Our target was a NIPSNAP family protein from Streptomyces sp. TS71-3.

The target's sequence: MRMITCVVQYVIDPAKIESFERFGHRWMELVDRHGGTHHGYFLPSEGASDRALALFSFPSLAAYEEYRALFGRDPEFIEADRIRDESGCVLRYERTFMRPLLPDRP

The starting binder's sequence: NEEPLKTFLSAAFNAVGDPQNSPEAVASNLRLKREIYREDSGKDIGLSDEEIENIAAGHKTGEFKAMVAQGKEYIRQGRYQEALAILKEAALR

Predicted complex (target, then binder):
Amino acid sequence: MRMITCVVQYVIDPAKIESFERFGHRWMELVDRHGGTHHGYFLPSEGASDRALALFSFPSLAAYEEYRALFGRDPEFIEADRIRDESGCVLRYERTFMRPLLPDRP
Amino acid sequence: NEEPLKTFLSAAFNAVGDPQNSPEAVASNLRLKREIYREDSGKDIGLSDEEIENIAAGHKTGEFKAMVAQGKEYIRQGRYQEALAILKEAALR
Repeated sequence: MRMITCVVQYVIDPAKIESFERFGHRWMELVDRHGGTHHGYFLPSEGASDRALALFSFPSLAAYEEYRALFGRDPEFIEADRIRDESGCVLRYERTFMRPLLPDRP
Repeated sequence: NEEPLKTFLSAAFNAVGDPQNSPEAVASNLRLKREIYREDSGKDIGLSDEEIENIAAGHKTGEFKAMVAQGKEYIRQGRYQEALAILKEAALR
């Protein structure tokens, strides 16, 4: 079974960046606790003010699908979704999966 | 062992059922998941590149929403071949 990386490209409302940060912090915890490795959220700095990126990996597609099954069911996942939904901080997103090519690190 | 098939179907219906994804993202996700299925099972899932493109092109339609719901219910019931048939039917539209 191969490692996979989920890439989420966001269009956000810049006026609600603080809500997006809270959403990202909660989601990083959820990924880490549920068998994944979150590589971080990457927020606007220079250039477009409304684009963000999140990357996280799972050791297999099966492991990712176990995590995915908690969406809409697990109270912590529901609460994380409420941060996004009530604030309106995410206008659009696109989720893709990629094969990671990572540097060798000690 | 039905775990690779269950995993592929769960992942495919989650990808197809996401209204936020572009057709290009859906097609790319399905091709990667097909590749993973081959590695994990040693078998071809039986979805061609053309079928994947057709599924991706139509994934936002109302007919696809009903198909996604039906496919997920088949997966819940362990009826994996019937769930796969839903994807094949979607490719014809």

All the structures and binding outcomes here were computed predictions, and none was measured.

For the first design, with binder Ala11 to Gly, Asn29 to Gln and Glu39 to Pro, the model expected binding to fall sharply. Ala11 had rested against the target's Leu61 and Glu65, Asn29 had hydrogen-bonded to its backbone at Arg95 and Phe97, and Glu39 had formed a salt bridge with its Arg2. Now the binder could not be placed reliably. Glycine and proline both tend to destabilize helices, but no single replacement could be blamed. The starting design remained the running best.

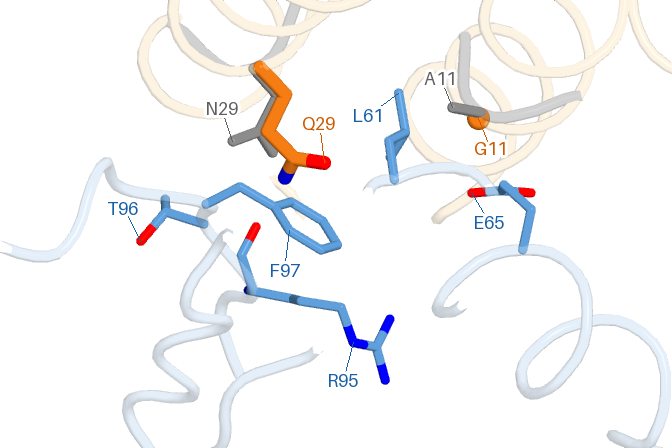
Asn29 to Gln and Ala11 to Gly, overlaid on the earlier pose, with old side chains gray, new ones orange, and target residues including Leu61, Glu65, Arg95 and Phe97 blue. The close-ups each come from a single predicted structure, whose polar contacts are dashed; the text goes by what most predictions agree on, which may be fewer bonds.

If the binder were given Ile36 to Leu, it would likely bind the target far worse. Ile36, in the binder's second helix, had leaned on target Leu61, and with leucine no dependable binding position emerged. These side chains differ only in where they branch, which suggested that shape mattered here.

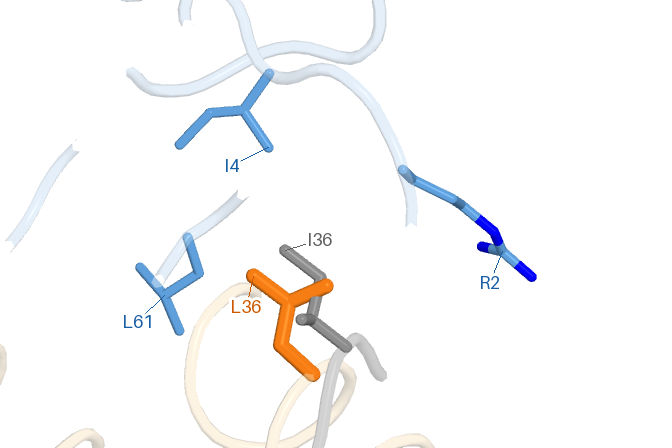
Ile36 to Leu, beside target Arg2, Ile4 and Leu61.

Here we examined binder Asn14 to Arg, Ser22 to Arg and Leu32 to Arg together. Predicted binding was greatly diminished. Asn14 had hydrogen-bonded to target Glu65 beside Arg68, Ser22 had hydrogen-bonded to target Glu94, and Leu32 had lain against target Phe97. The new contacts were uncertain, but long, positive side chains plausibly suited neither these close fits nor a target surface already rich in arginine.

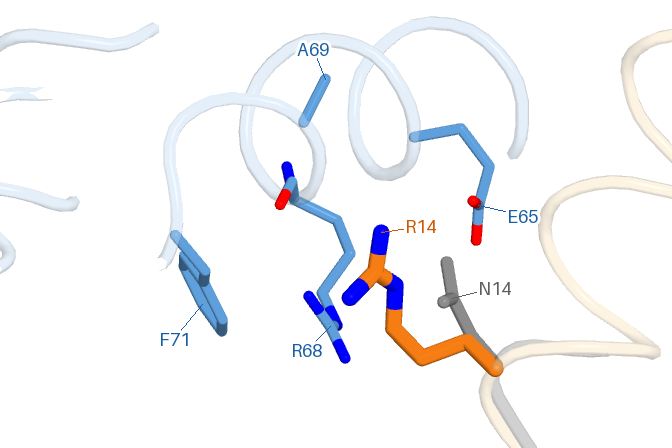
Asn14 to Arg, overlaid on the earlier pose near target Glu65, Arg68, Ala69 and Phe71.

For binder Asn14 to Glu, Leu32 to Val and Asp40 to Asn, the model expected binding to drop steeply, and it found no convincing arrangement of the pair. Glutamate may have been repelled by target Glu65, the old partner of Asn14, and valine may have fallen short of target Phe97. Asp40 had only grazed target Met1. Their separate effects remained unknown.

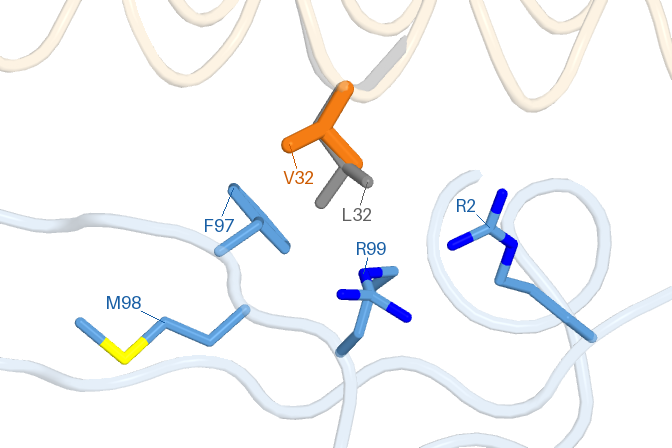
Leu32 to Val, overlaid on the earlier pose near target Arg2, Phe97, Met98 and Arg99.

Given Glu35 to Lys, the binder would likely hold the target far more weakly. Glu35, on the second helix, had made a salt bridge with target Arg2, whereas the lysine design had no trustworthy placement. The natural inference was that reversing the charge had turned attraction into repulsion.

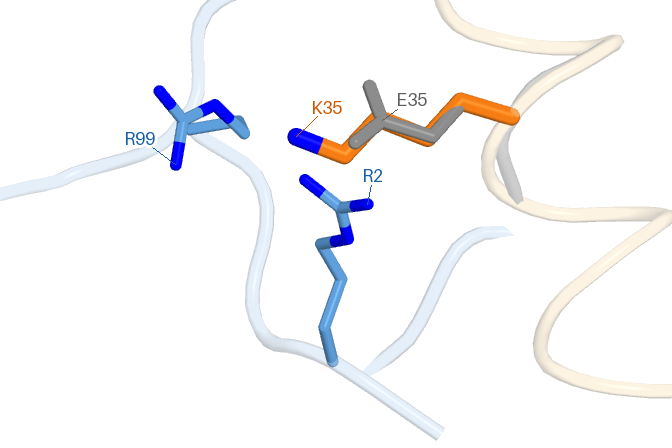
Glu35 to Lys, overlaid on the earlier pose near target Arg2 and Arg99.

Next we looked at binder Ser22 to Leu. Modelled binding was much reduced by it. This loop serine had hydrogen-bonded to target Glu94 through both its backbone and its side chain, and without it the binder's position became uncertain. Leucine has no hydroxyl to offer, and its bulk may also have kept the glutamate away from the backbone.

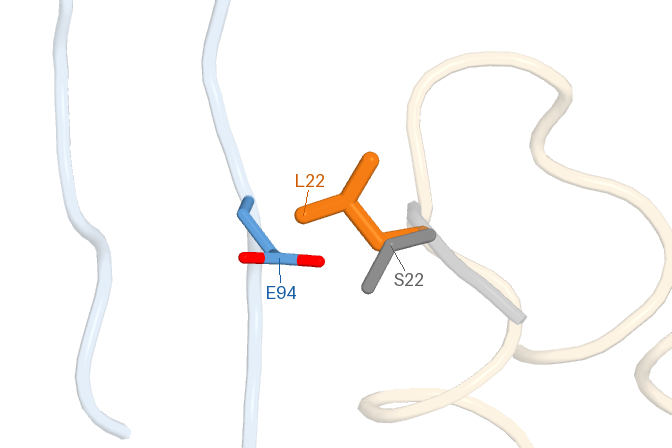
Ser22 to Leu, overlaid on the earlier pose beside target Glu94.

For binder Glu35 to His, the model expected binding to fall. Where glutamate had paired with target Arg2, no reliable contacts could be assigned to histidine. The loss was smaller than with lysine, as we might expect if a mostly neutral side chain gave up the attraction without adding repulsion.

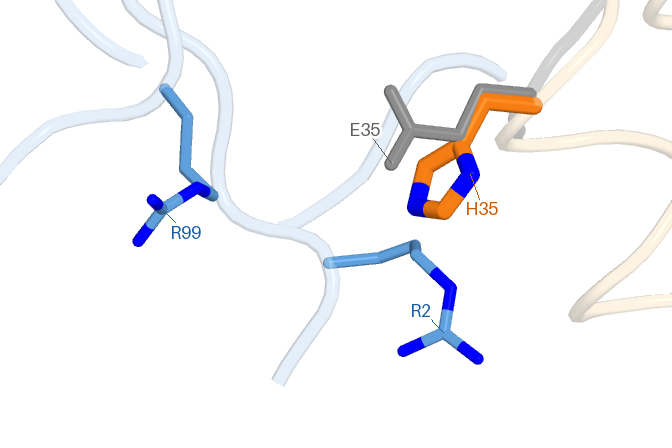
Glu35 to His, beside target Arg2 and Arg99.

If the binder carried Ser10 to Ile, Ala11 to Pro and Leu32 to Ile, it would likely bind much worse. Ser10 and Ala11, in the first helix, had both engaged target Glu65, while Leu32 had touched target Phe97. The model could not settle on a complex. Losing the serine hydroxyl, kinking the helix with proline and reshaping position 32 could each have contributed.

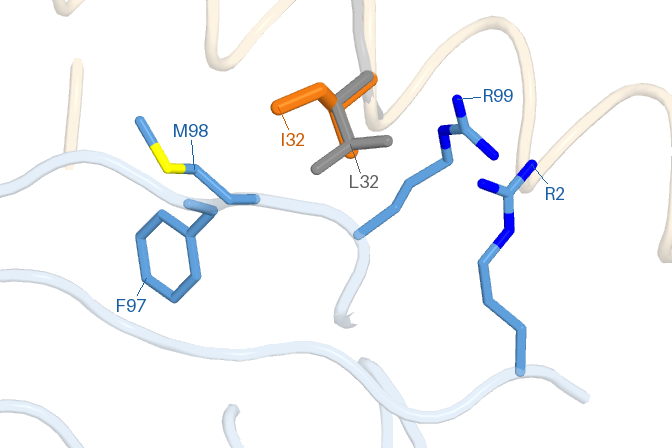
Leu32 to Ile, overlaid on the earlier pose near target Arg2, Phe97, Met98 and Arg99.

Here the replacement was binder Gln20 to Asn. Predicted binding was essentially unaffected by it. The loop glutamine had lain against target Tyr93 and hydrogen-bonded to its backbone. Asparagine still lay against that tyrosine and made a hydrogen bond to it, so the shorter amide apparently did a similar job. With no clear gain, the starting design stayed the running best.

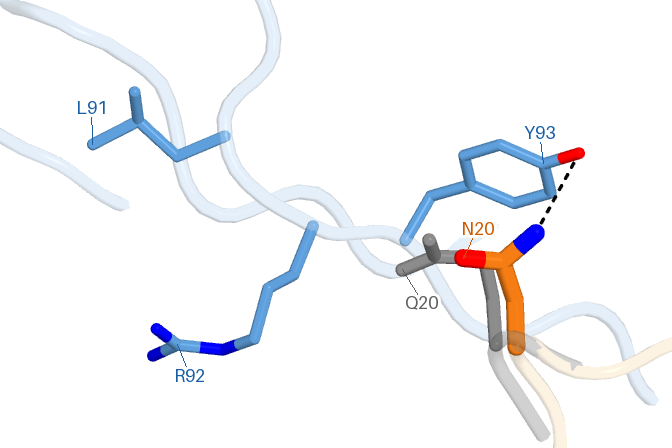
Gln20 to Asn, beside target Leu91, Arg92 and Tyr93.

For binder Asp18 to Lys, Gln20 to Trp and Asn29 to Gln, the model expected a large fall in binding. Asp18 had formed a salt bridge with target Arg95 and, like Gln20, had contacted target Tyr93, while Asn29 had bonded to the backbone of that strand. No credible new geometry emerged. A reversed charge, a bulky ring and a longer amide were all possible causes.

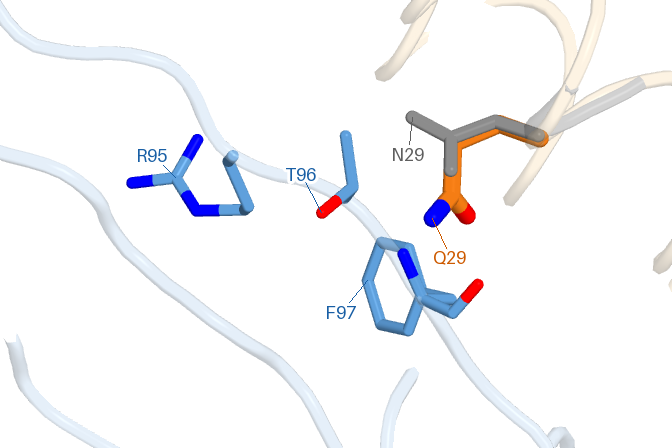
Asn29 to Gln, overlaid on the earlier pose near target Arg95, Thr96 and Phe97.

With Ile36 to Ala, the binder would likely bind the target far less well. Its placement became doubtful, and alanine's methyl group was probably too small to reach target Leu61 as isoleucine had. Together with the leucine design, this suggested that both size and shape counted.

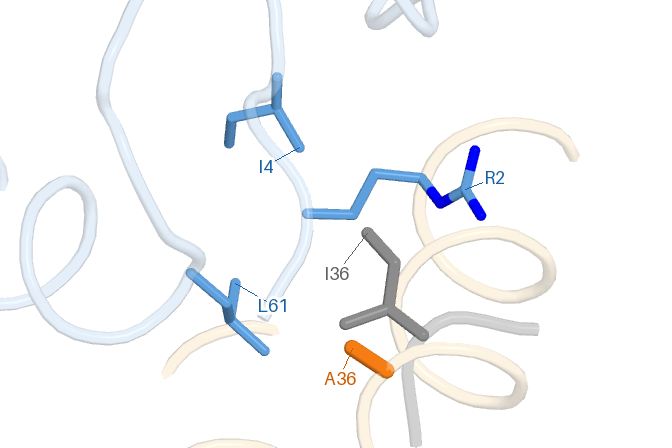
Ile36 to Ala, beside target Arg2, Ile4 and Leu61.

We then examined binder Thr7 to Trp, Glu35 to Gln and Ile36 to Tyr. Computed binding was severely diminished, with no clear docking position. Thr7 and Ile36 had both met target Leu61, so large aromatic rings may have crowded that patch. Glutamine also lacked the charge that had paired with target Arg2, and these effects could not be separated.

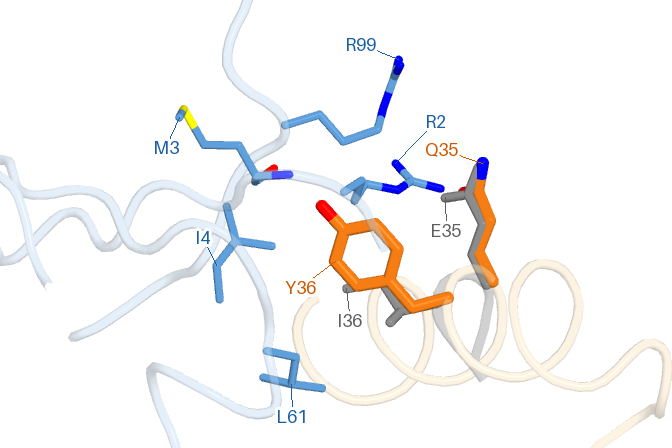
Ile36 to Tyr and Glu35 to Gln, overlaid on the earlier pose near target Arg2, Ile4, Leu61 and Arg99.

For binder Thr7 to Phe alone, the model expected binding to fall a long way. Threonine had nestled against Leu61 and Ala62 on the target's helix, and with phenylalanine the complex was poorly defined. As with tryptophan, there may simply have been too little room for a ring between the helices.

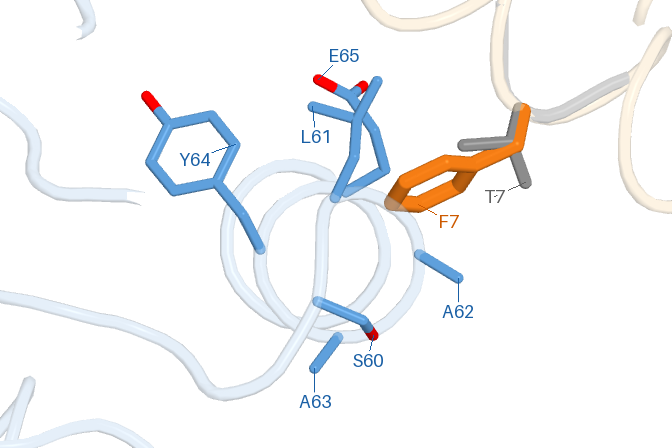
Thr7 to Phe, overlaid on the earlier pose beside target Ser60 through Glu65.

If the binder were given Thr7 to Val, Ala15 to Asn and Gln20 to Ser, it would likely bind far worse. Valine kept threonine's size beside target Leu61 and Ala62 but lacked its hydroxyl, serine offered less reach toward target Tyr93, and Ala15 had made no consistent contact. With the new placement uncertain, the contacts did not explain so large a loss. The running best was still the starting design.

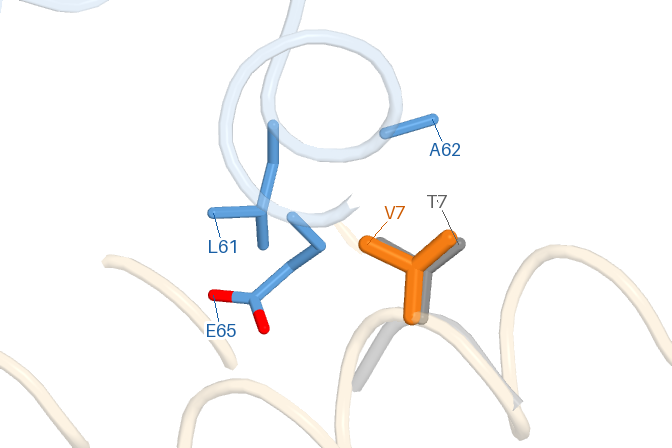
Thr7 to Val, overlaid on the earlier pose near target Leu61, Ala62 and Glu65.

Here we examined binder Asn21 to Asp. Predicted binding was diminished by it. This loop asparagine had hydrogen-bonded to the backbone of target Arg95, and with aspartate the model was unsure where the binder sat. Aspartate has nearly the same shape but normally cannot donate a hydrogen bond, and its charge may have been unwelcome next to target Glu94.

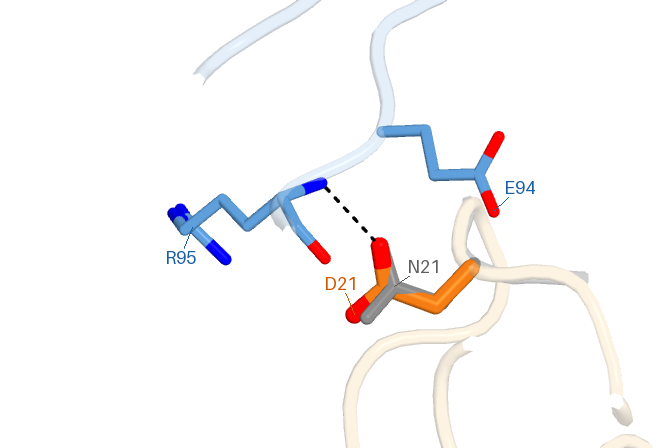
Asn21 to Asp, beside target Glu94 and Arg95.

For binder Lys33 to Phe, the model expected binding to rise sharply. From the second helix, lysine had rested on target Leu61. Phenylalanine kept that contact and also reached target Phe97, spanning a helix and a strand of the target. An uncharged aromatic ring probably covered this hydrophobic patch better than a flexible chain whose charged tip prefers water. This design became the running best, and Phe33 was carried forward.

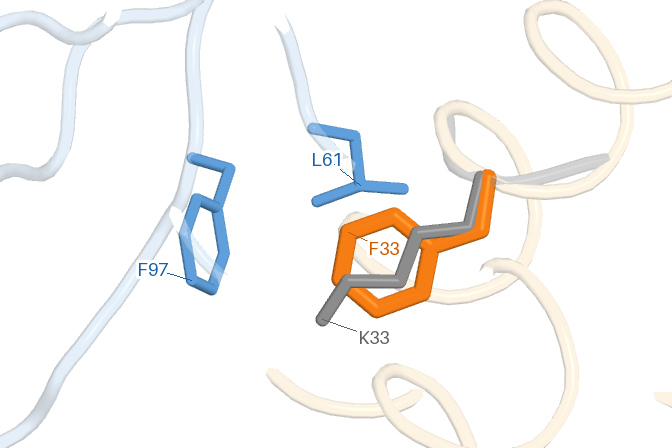
Lys33 to Phe, beside target Leu61 and Phe97.

If that binder were also given Val16 to Ile, Pro19 to Gln and Lys60 to Arg, it would likely bind the target better. Position 16 lay in the first helix and the other two in loops, and none touched the target consistently, before or after. Nearby, binder Asn21 came to rest against target Glu94, while binder Asp18 lost its hydrogen bond and packing with target Tyr93. The loop may have shifted a little, but these contacts did not clearly explain the gain, and no one replacement could be credited. All three were carried forward in the new running best.

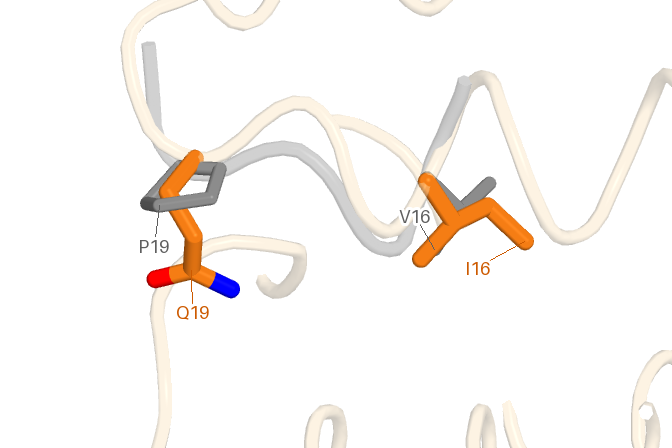
Val16 to Ile and Pro19 to Gln, with no target residue near enough to be drawn.

Here we examined binder Ile36 to Gln on that running best. Predicted binding was weakened by it. Isoleucine had pressed against target Leu61, whereas glutamine only brushed the target's Leu61 and Arg2, and binder Asn21 lost its contact with target Glu94. A flexible, polar side chain was probably a poor substitute for isoleucine's particular hydrophobic shape, which fitted the earlier losses at this position. The replacement was not kept.

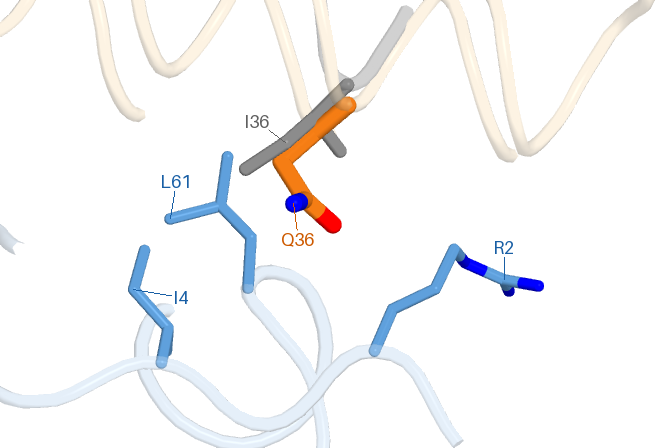
Ile36 to Gln, beside target Arg2, Ile4 and Leu61.

The best design overall therefore combined Lys33 to Phe with Val16 to Ile, Pro19 to Gln and Lys60 to Arg. It was predicted to bind far better than the starting design, and its interface was modelled with confidence.

The final binder's sequence: NEEPLKTFLSAAFNAIGDQQNSPEAVASNLRLFREIYREDSGKDIGLSDEEIENIAAGHRTGEFKAMVAQGKEYIRQGRYQEALAILKEAALR

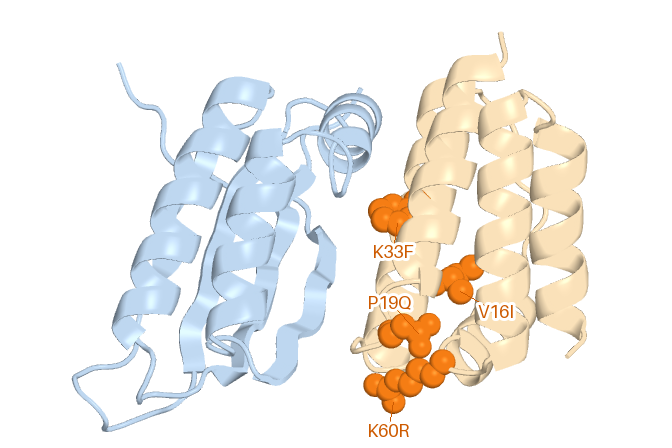
The whole final complex, with the target pale blue, the binder pale orange, and the side chains that differed from the start as orange spheres.

So what did this target want from a binder? The predictions favored well-fitted hydrophobic cover for target Leu61 and Phe97, supplied by the binder's second helix. An aromatic ring at binder position 33 was the one replacement that gave a large gain by itself. Beside it, position 36 favored isoleucine over leucine, alanine and glutamine. Binder Leu32 ended up against target Ile4, Phe97 and Met98, and every design that replaced it fared far worse, although each carried other replacements too.

Around that patch, the predictions favored polar side chains matched to the target's strand. In the binder's loop, that meant a small hydroxyl at 22 for target Glu94, a neutral amide at 21 for the backbone of target Arg95, and either glutamine or asparagine at 20 for target Tyr93. Binder Asp18 kept its salt bridge with target Arg95, and binder Asn29 kept its bonds to the strand's backbone, though neither was tested alone. On the binder's first helix, the compact Thr7, Ser10, Ala11 and Asn14 stayed against the target's helix around Leu61 and Glu65. Near target Arg2, the predictions favored negative charge. Binder Glu39 held that salt bridge in the final complex, and replacing binder Glu35 had been costly in the starting design, even though it was not among the final contacts.

What the predictions disfavored was a ring at binder position 7, bulk at 22, an acid at 21, a positive charge at 35 and, less certainly, proline or glycine in the contacting helices. They favored leaving the polar network largely intact and extending the hydrophobic contact across target Leu61 and Phe97.